# Editing a minibinder against an Alicyclobacillaceae protein

The target is a cytosolic protein from Alicyclobacillaceae, possibly a single domain of it.

Target sequence: MDEILFDEVETTRTRHIGFITGGKRFDFTLTNSEHFFGKTIVTCLQSNRSALLDGDDIENIEYLAKFFNLSMEDAQHLSSFLKLPLTNPVRTEQY

Starting binder: GKLLLRVVATVDLDKGTVTHVISQDKNGKNVKISDKVVKKMNKVVKNTDKSDRVKIVKKIIKVLKKEIVGDGARARWHLPQSEDFISMGITFTQ

Co-folded model of the target and the binder:
């Protein structure tokens, strides 16, 4: 039996982060949603893979590599780039 | 509905385990999901066909209803797709 589980509209903040390492371009989107409190939806646009991560989760490089199908070296770079965005907690607007 | 509990978790389908678990009550207070309850969730994952991701999530919700929030709770859940993982956010209400 087909069933709609929910149908909701949400305004979110999405951060776009792009970088080049080892001659490869990576593009990530980071979206915070009330449905996944305390975590950020992190999507790699090259691999079309997503994961729910916080600042502690990215310290596990092996899982980060597995989440996004990356080499350990590329995952280490990703962890470094995402550390600040994920460990600075979501704050109210600065204005 | 009145909020009872929110849970965010990831299922590692290769290992058959629930990992990266956080939960909070209505007031935003961190509530730890006990190792016993996590072990029950892992059993559900290991005993369910990996291809039936919705069934895995529904069984995890059933464990949480039985052990924490009560059978009368309603669950709303979101499931971002990933090849080797199930990532989920679950909200329980009265």
């Amino acid at each position: 039996m087909d069933e709609i589980l929910f149908d909701e509209v949400e305004t979110t903040r999405t951060r776009h982060i792009g970088f080049i390492t080892g001659g490869k371009r990576f593009d990530f989107t980071l979206t915070n949603s009330e449905h996944f409190f305390g975590k950020t939806i992190v999507t790699c646009l090259q691999s079309n893979r997503s994961a729910l991560l916080d600042g502690d989760d990215i310290e596990n490089i092996e899982y980060l590599a597995k989440f996004f199908n990356l080499s350990m070296e590329d995952a280490q770079h990703l962890s470094s780039f995402l550390k600040l965005p994920l460990t600075n907690p979501v704050r109210t607007e600065q204005y | 509905g009145k909020l009872l509990l929110r849970v965010v978790a990831t299922v590692d389908l290769d290992k058959g385990t629930v990992t990266h678990v956080i939960s909070q009550d209505k007031n935003g207070k961190n509530v730890k999901i006990s190792d016993k309850v996590v072990k029950k969730m892992n059993k559900v994952v290991k005993n369910t066909d990996k291809s039936d991701r919705v069934k895995i999530v529904k069984k995890i919700i059933k464990v949480l209803k039985k052990e924490i929030v009560g059978d009368g709770a309603r669950a709303r859940w979101h499931l971002p797709q990933s090849e080797d993982f199930i990532s989920m956010g679950i909200t329980f209400t009265q």

All structures and binding outcomes here are computed predictions, not laboratory measurements.

## Step 1: W77E and F85E

If built, would the W77E/F85E variant outbind the starting design, our first incumbent? Probably not; it is predicted to fall far short.

Binder F85 lies against target Y63, K66 and F67, while binder W77 grazes target L5 and F6. The variant has no reliable pose, plausibly because charged glutamates suit these largely nonpolar surfaces poorly.

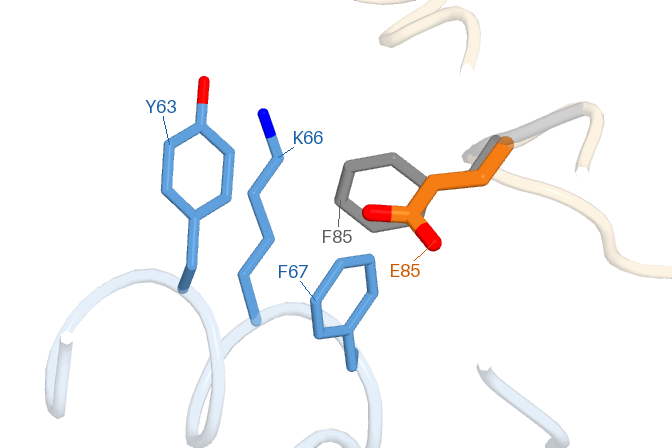
F85E laid onto the incumbent's pose, with the old side chain gray, the new one orange, and target Y63, K66 and F67 blue. Each close-up shows one of several predicted models, with close polar atoms joined by dashes; the text counts only contacts that most of the models share.

## Step 2: V8M and H78T

Would V8M and H78T hurt the binder's grip? Yes, predicted binding weakens greatly.

Binder V8 touches target F36, F37 and K39. Binder H78 meets target F6 and F36 and hydrogen-bonds to H35. The variant cannot be placed confidently; methionine may crowd its site, or threonine may be too short.

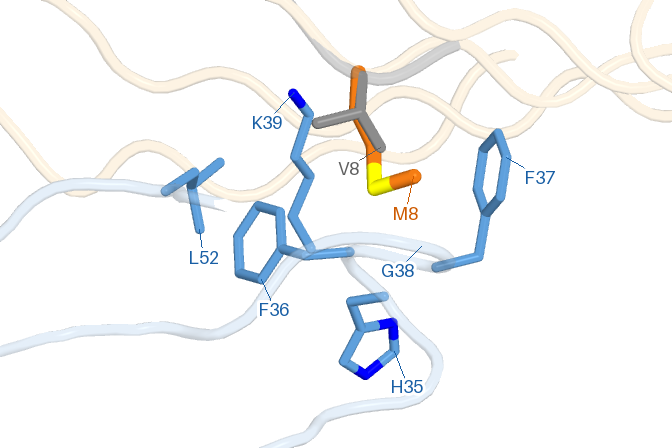
V8M on the incumbent's pose, with target F36, F37 and K39.

## Step 3: D14H, Q24D and F85W

Do D14H, Q24D and F85W make a weaker binder? Yes, a much weaker one is predicted.

Binder D14 forms a salt bridge with target K66, and binder Q24 rests on target F37. Histidine removes the bridge's negative charge, and tryptophan may overfill binder F85's site, but the new contacts are uncertain.

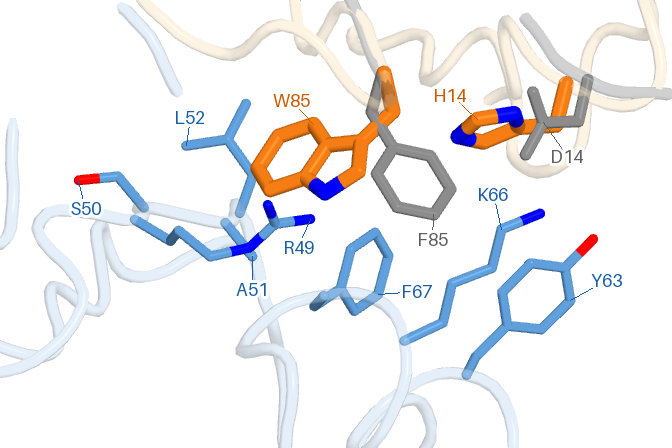
F85W and D14H on the incumbent's pose, with target Y63, K66 and F67.

## Step 4: Q81I and F85I

Are Q81I and F85I together enhancing, neutral or detrimental? Strongly detrimental to predicted affinity.

Binder Q81 only brushes target S50, so losing binder F85's ring beside target Y63 and F67 seems the likelier cause. No dependable pose emerges to confirm this.

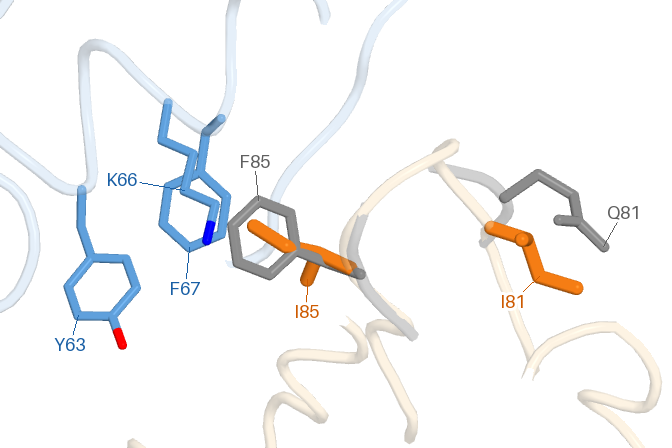
F85I and Q81I on the incumbent's pose, with target Y63, K66 and F67.

## Step 5: I22L and Q24R

Can I order I22L with Q24R without losing binding? No, binding is expected to drop.

Binder I22 covers target loop residues F37, G38 and K39, sharing F37 with binder Q24. The variant's placement is unclear; altered branching or a long, charged arginine might fit this loop less well.

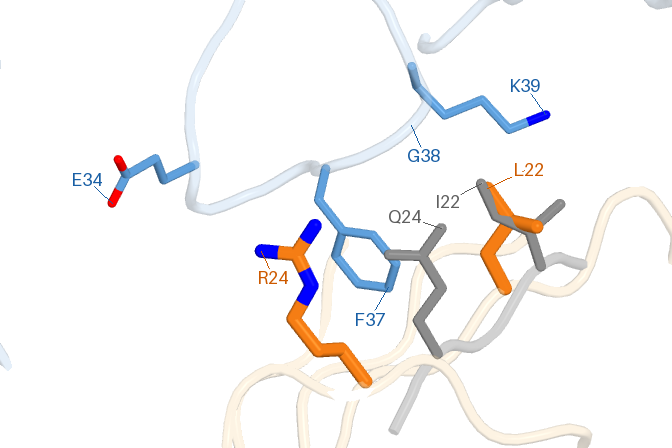
I22L and Q24R with target E34, F37, G38 and K39.

## Step 6: I22E and H78M

Before I order I22E with H78M, does the pair hurt binding? Yes, predicted binding suffers.

Neither new side chain can be located reliably. Glutamate may disturb the contact with target F37 through K39, while methionine cannot reproduce binder H78's hydrogen bond to target H35.

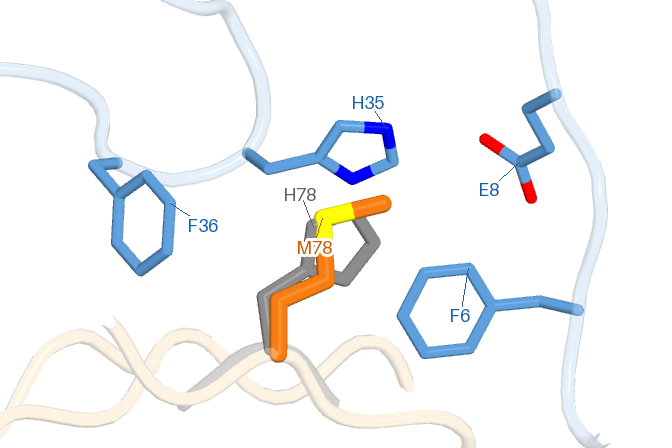
H78M with target F6, H35 and F36.

## Step 7: D12N and Q24H

Would a D12N/Q24H variant beat the incumbent? Probably not; it is predicted to trail badly.

Binder D12 hydrogen-bonds to target Y63 and pairs with target K66. Asparagine lacks the charge for that pairing, and histidine changes the side chain facing target F37. Either could matter, and the pose is unresolved.

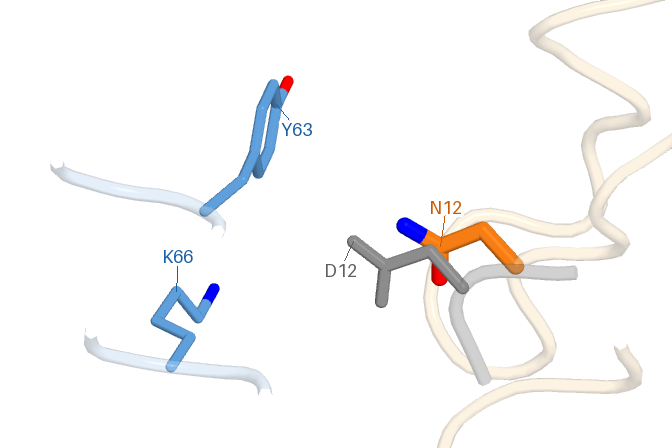
D12N with target Y63 and K66.

## Step 8: I22R and F85A

Would I22R and F85A loosen the binder's hold? Yes, modelled binding falls sharply.

Alanine removes the ring lying against target Y63, K66 and F67, a plausible cause. Without a trustworthy pose, arginine's effect at the target's F37 loop remains unknown.

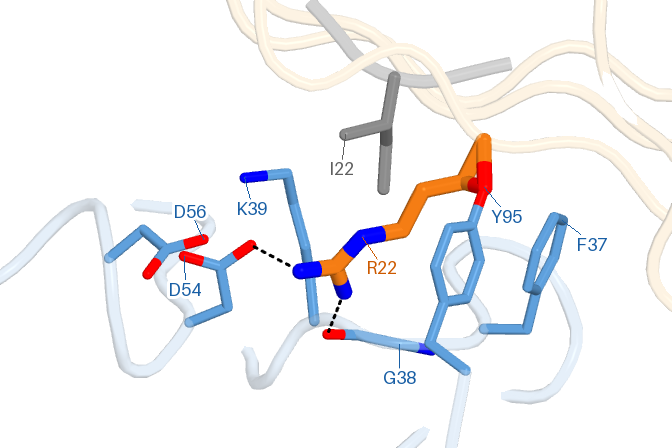
I22R with target F37, G38, K39 and D54.

## Step 9: H20F and L79I

Do H20F and L79I weaken this binder? Yes, severely, according to the prediction.

Binder H20 sits against target D57 and Y63, while binder L79 hardly reaches target F36. No convincing pose results; perhaps the acidic D57 prefers a polar neighbor to phenylalanine.

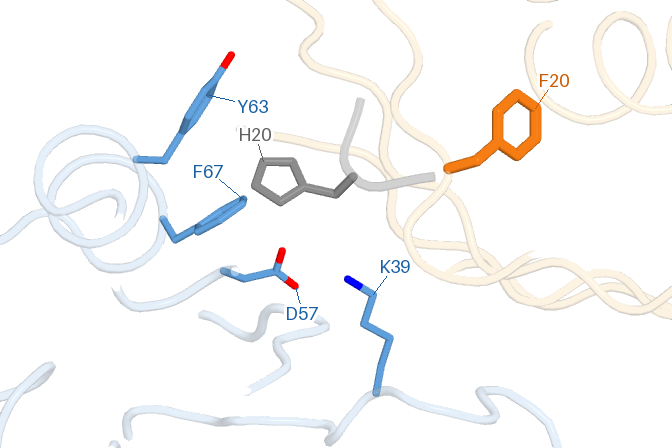
H20F on the incumbent's pose, with target D57, Y63 and F67.

## Step 10: I22K and R76Q

Is the effect of I22K with R76Q enhancing, neutral or detrimental? Enhancing for predicted affinity, and both edits enter the incumbent.

Binder K22 keeps isoleucine's packing against target F37 and K39, adding a hydrogen bond to the target G38 backbone and a salt bridge with target D54. Lysine's nonpolar stem and charged tip appear to suit this site.

Binder Q76 exchanges a salt bridge with target E8 for a hydrogen bond and leaves target F6, while binder H20 gains target F67. The two edits' contributions cannot be separated.

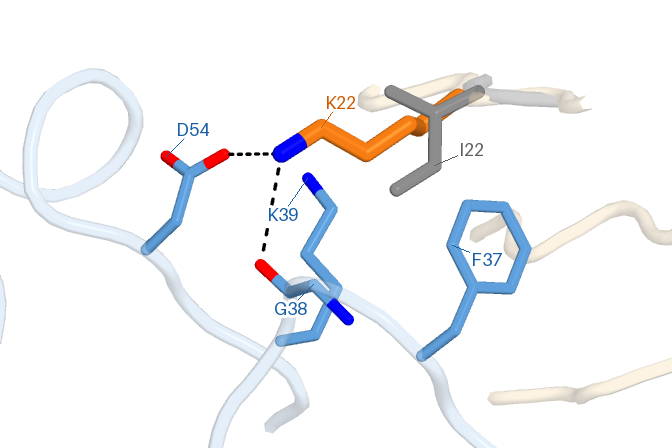
I22K with target F37, G38, K39 and D54.

## Step 11: R6K, Q81D and E83D

Can I order R6K, Q81D and E83D without sacrificing binding? Yes, binding is expected to improve, and all three carry forward.

Binder K6 still touches target F37 but loses arginine's hydrogen bond to the target E34 backbone. Binder D83 gives up the salt bridge with target R49, and position 81 still skims target S50. Although binder W77 settles against target L5, the contacts do not readily explain the gain.

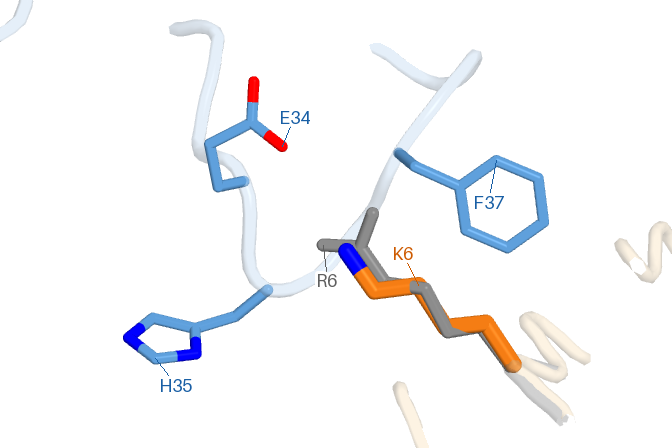
R6K with target E34, H35 and F37.

## Step 12: K6R and P80I

Before K6R and P80I go on the order sheet, do they hurt binding? Yes, predicted binding suffers greatly.

Binder K6 and P80 rest on target F37 and F36, respectively. The variant yields no credible pose, so its contacts offer no explanation.

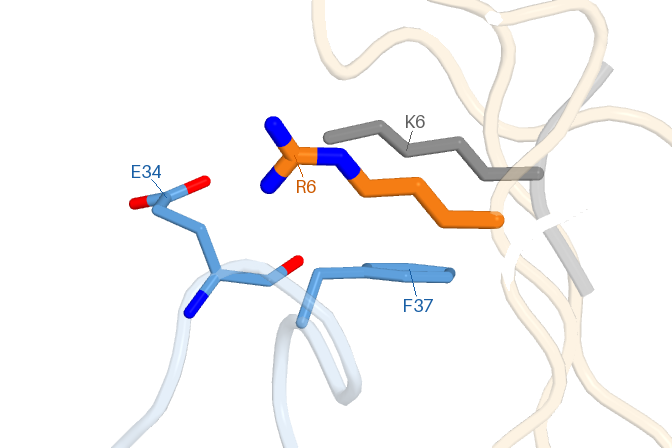
K6R on the incumbent's pose, with target E34 and F37.

## Step 13: K22L and Q24R

If made, would K22L/Q24R outbind the incumbent? Probably not; its predicted binding is far poorer.

Binder L22 and R24 both touch the target's F37 loop, but leucine loses the bonds to target G38 and D54. Binder T10 and D12 also lose target F67 and Y63, respectively. Packing alone seems a poor substitute for lysine's charged tip, though arginine may contribute.

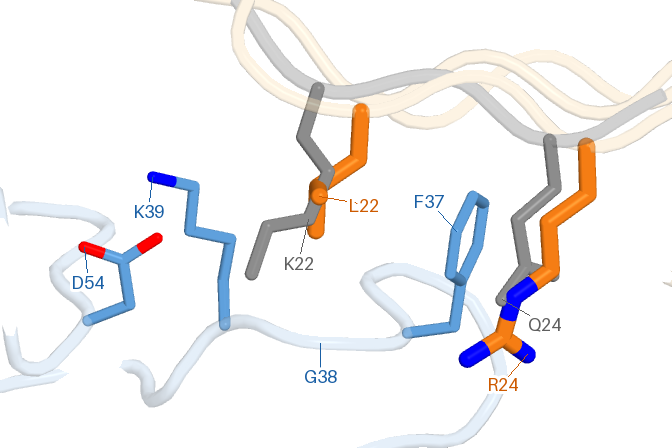
K22L and Q24R with target F37, G38, K39 and D54.

## Step 14: V7W and K22Q

Would V7W and K22Q hurt the grip on the target? Yes, a large loss is predicted.

Binder V7 scarcely meets target F37, and tryptophan adds considerable bulk. Neutral glutamine cannot keep binder K22's salt bridge with target D54. With the pose uncertain, either could be responsible.

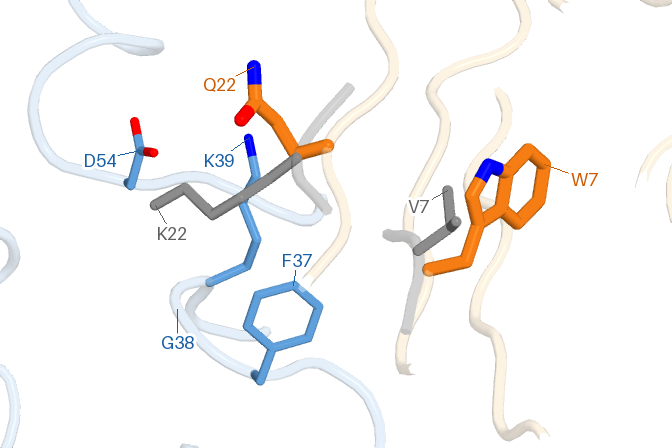
K22Q and V7W on the incumbent's pose, with target F37, G38 and D54.

## Step 15: S23A and W77A

Do S23A and W77A make this a weaker binder? Yes, far weaker in the prediction.

Binder S23 has only glancing contact with target F37, whereas binder W77 leans on target L5. Removing the large ring may cost packing or destabilize the binder, but no clear pose settles the matter.

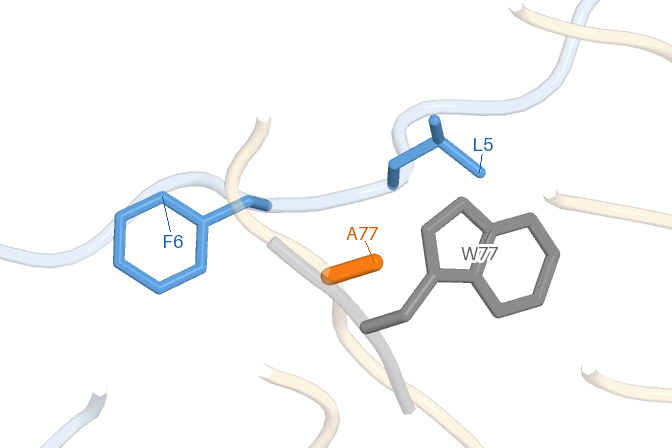
W77A with target L5 and F6.

## Step 16: Q24N and P80I

How should Q24N with P80I be classed: enhancing, neutral or detrimental? Enhancing, by prediction; this variant becomes the incumbent.

Binder I80 keeps proline's contact with target F36 and also reaches target I41 and L52, plausibly filling a hydrophobic patch. Binder N24 stays on target F37. Binder V8 gains target L52, though it and binder K22 leave F37, and binder W77 leaves target L5.

P80I also appears in the losing step 12, so its accompanying edit evidently matters.

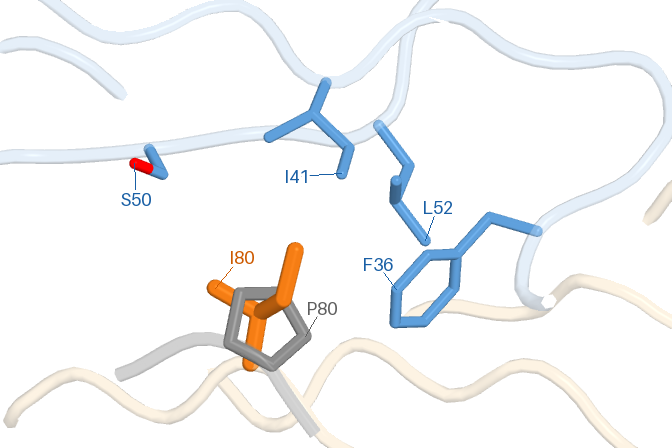
P80I with target F36, I41, S50 and L52.

## Step 17: K6T and H78L

Can I order K6T with H78L and keep binding? No, a steep drop is predicted.

In the current incumbent, K6 forms a salt bridge with target E34 and touches target F37; threonine holds neither. Binder L78 retains target F6, H35 and F36 but loses the hydrogen bond to H35. These losses apparently outweigh binder Q76's new contact with target F6.

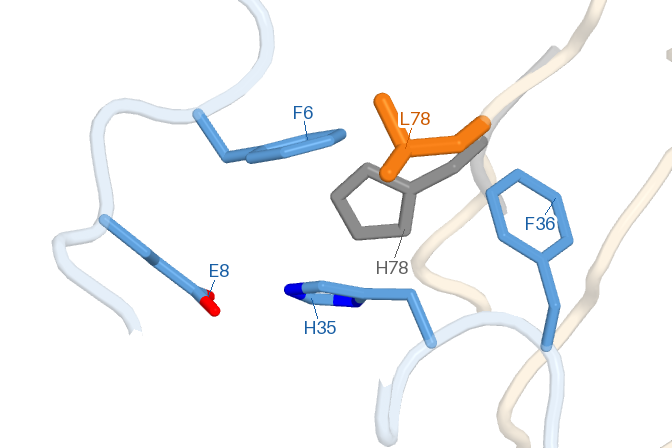
H78L with target F6, H35 and F36.

## Step 18: K6R and D81Q

Before I order K6R and D81Q, do they harm binding? No, they are predicted to help, and both are kept.

Binder R6, like lysine, pairs with target E34 and lies against target F37. Position 81 has no lasting target contact before or after, so the contacts leave this gain unexplained.

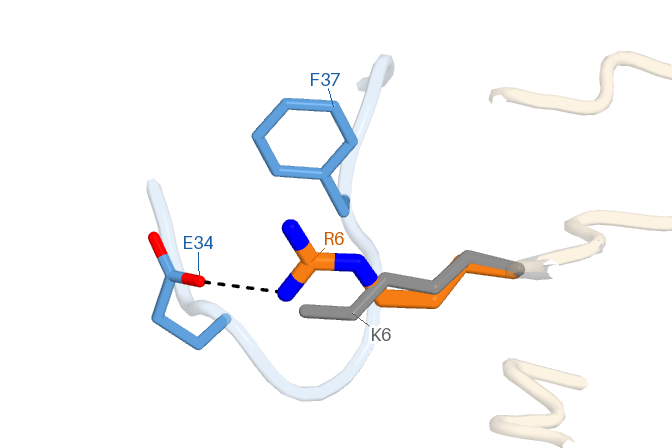
K6R with target E34 and F37.

## The best design

The step 18 design is the best overall, predicted to bind far better than the start. Its net edits are I22K, Q24N, R76Q, P80I and E83D.

Final binder: GKLLLRVVATVDLDKGTVTHVKSNDKNGKNVKISDKVVKKMNKVVKNTDKSDRVKIVKKIIKVLKKEIVGDGARAQWHLIQSDDFISMGITFTQ

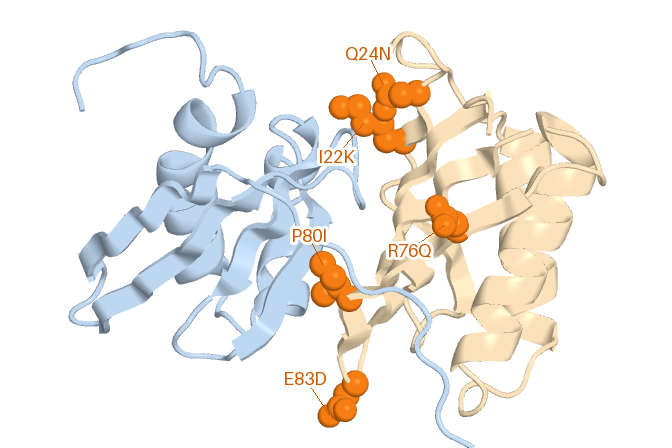
The final complex, with the target pale blue, the binder pale orange and side chains differing from the start as orange spheres.

## What this target wants

The predictions favor hydrophobic packing: binder F85 against target Y63, K66 and F67, and aliphatic binder V8 and I80 against target F36 and L52. They also favor histidines at binder positions 78, by target F6 and H35, and 20, by target D57 and Y63, plus a small amide at 24 against target F37.

Around that packing, they favor complementary charges: binder K22 with target D54, binder R6 with target E34, binder D12 and D14 with target K66, and binder D84 with target R49.

They disfavor replacing binder F85 or H78, stripping W77's ring, removing the charge at 6, 12, 14 or 22, and putting arginine at 24. Because every step combines edits, each of these preferences remains an inference.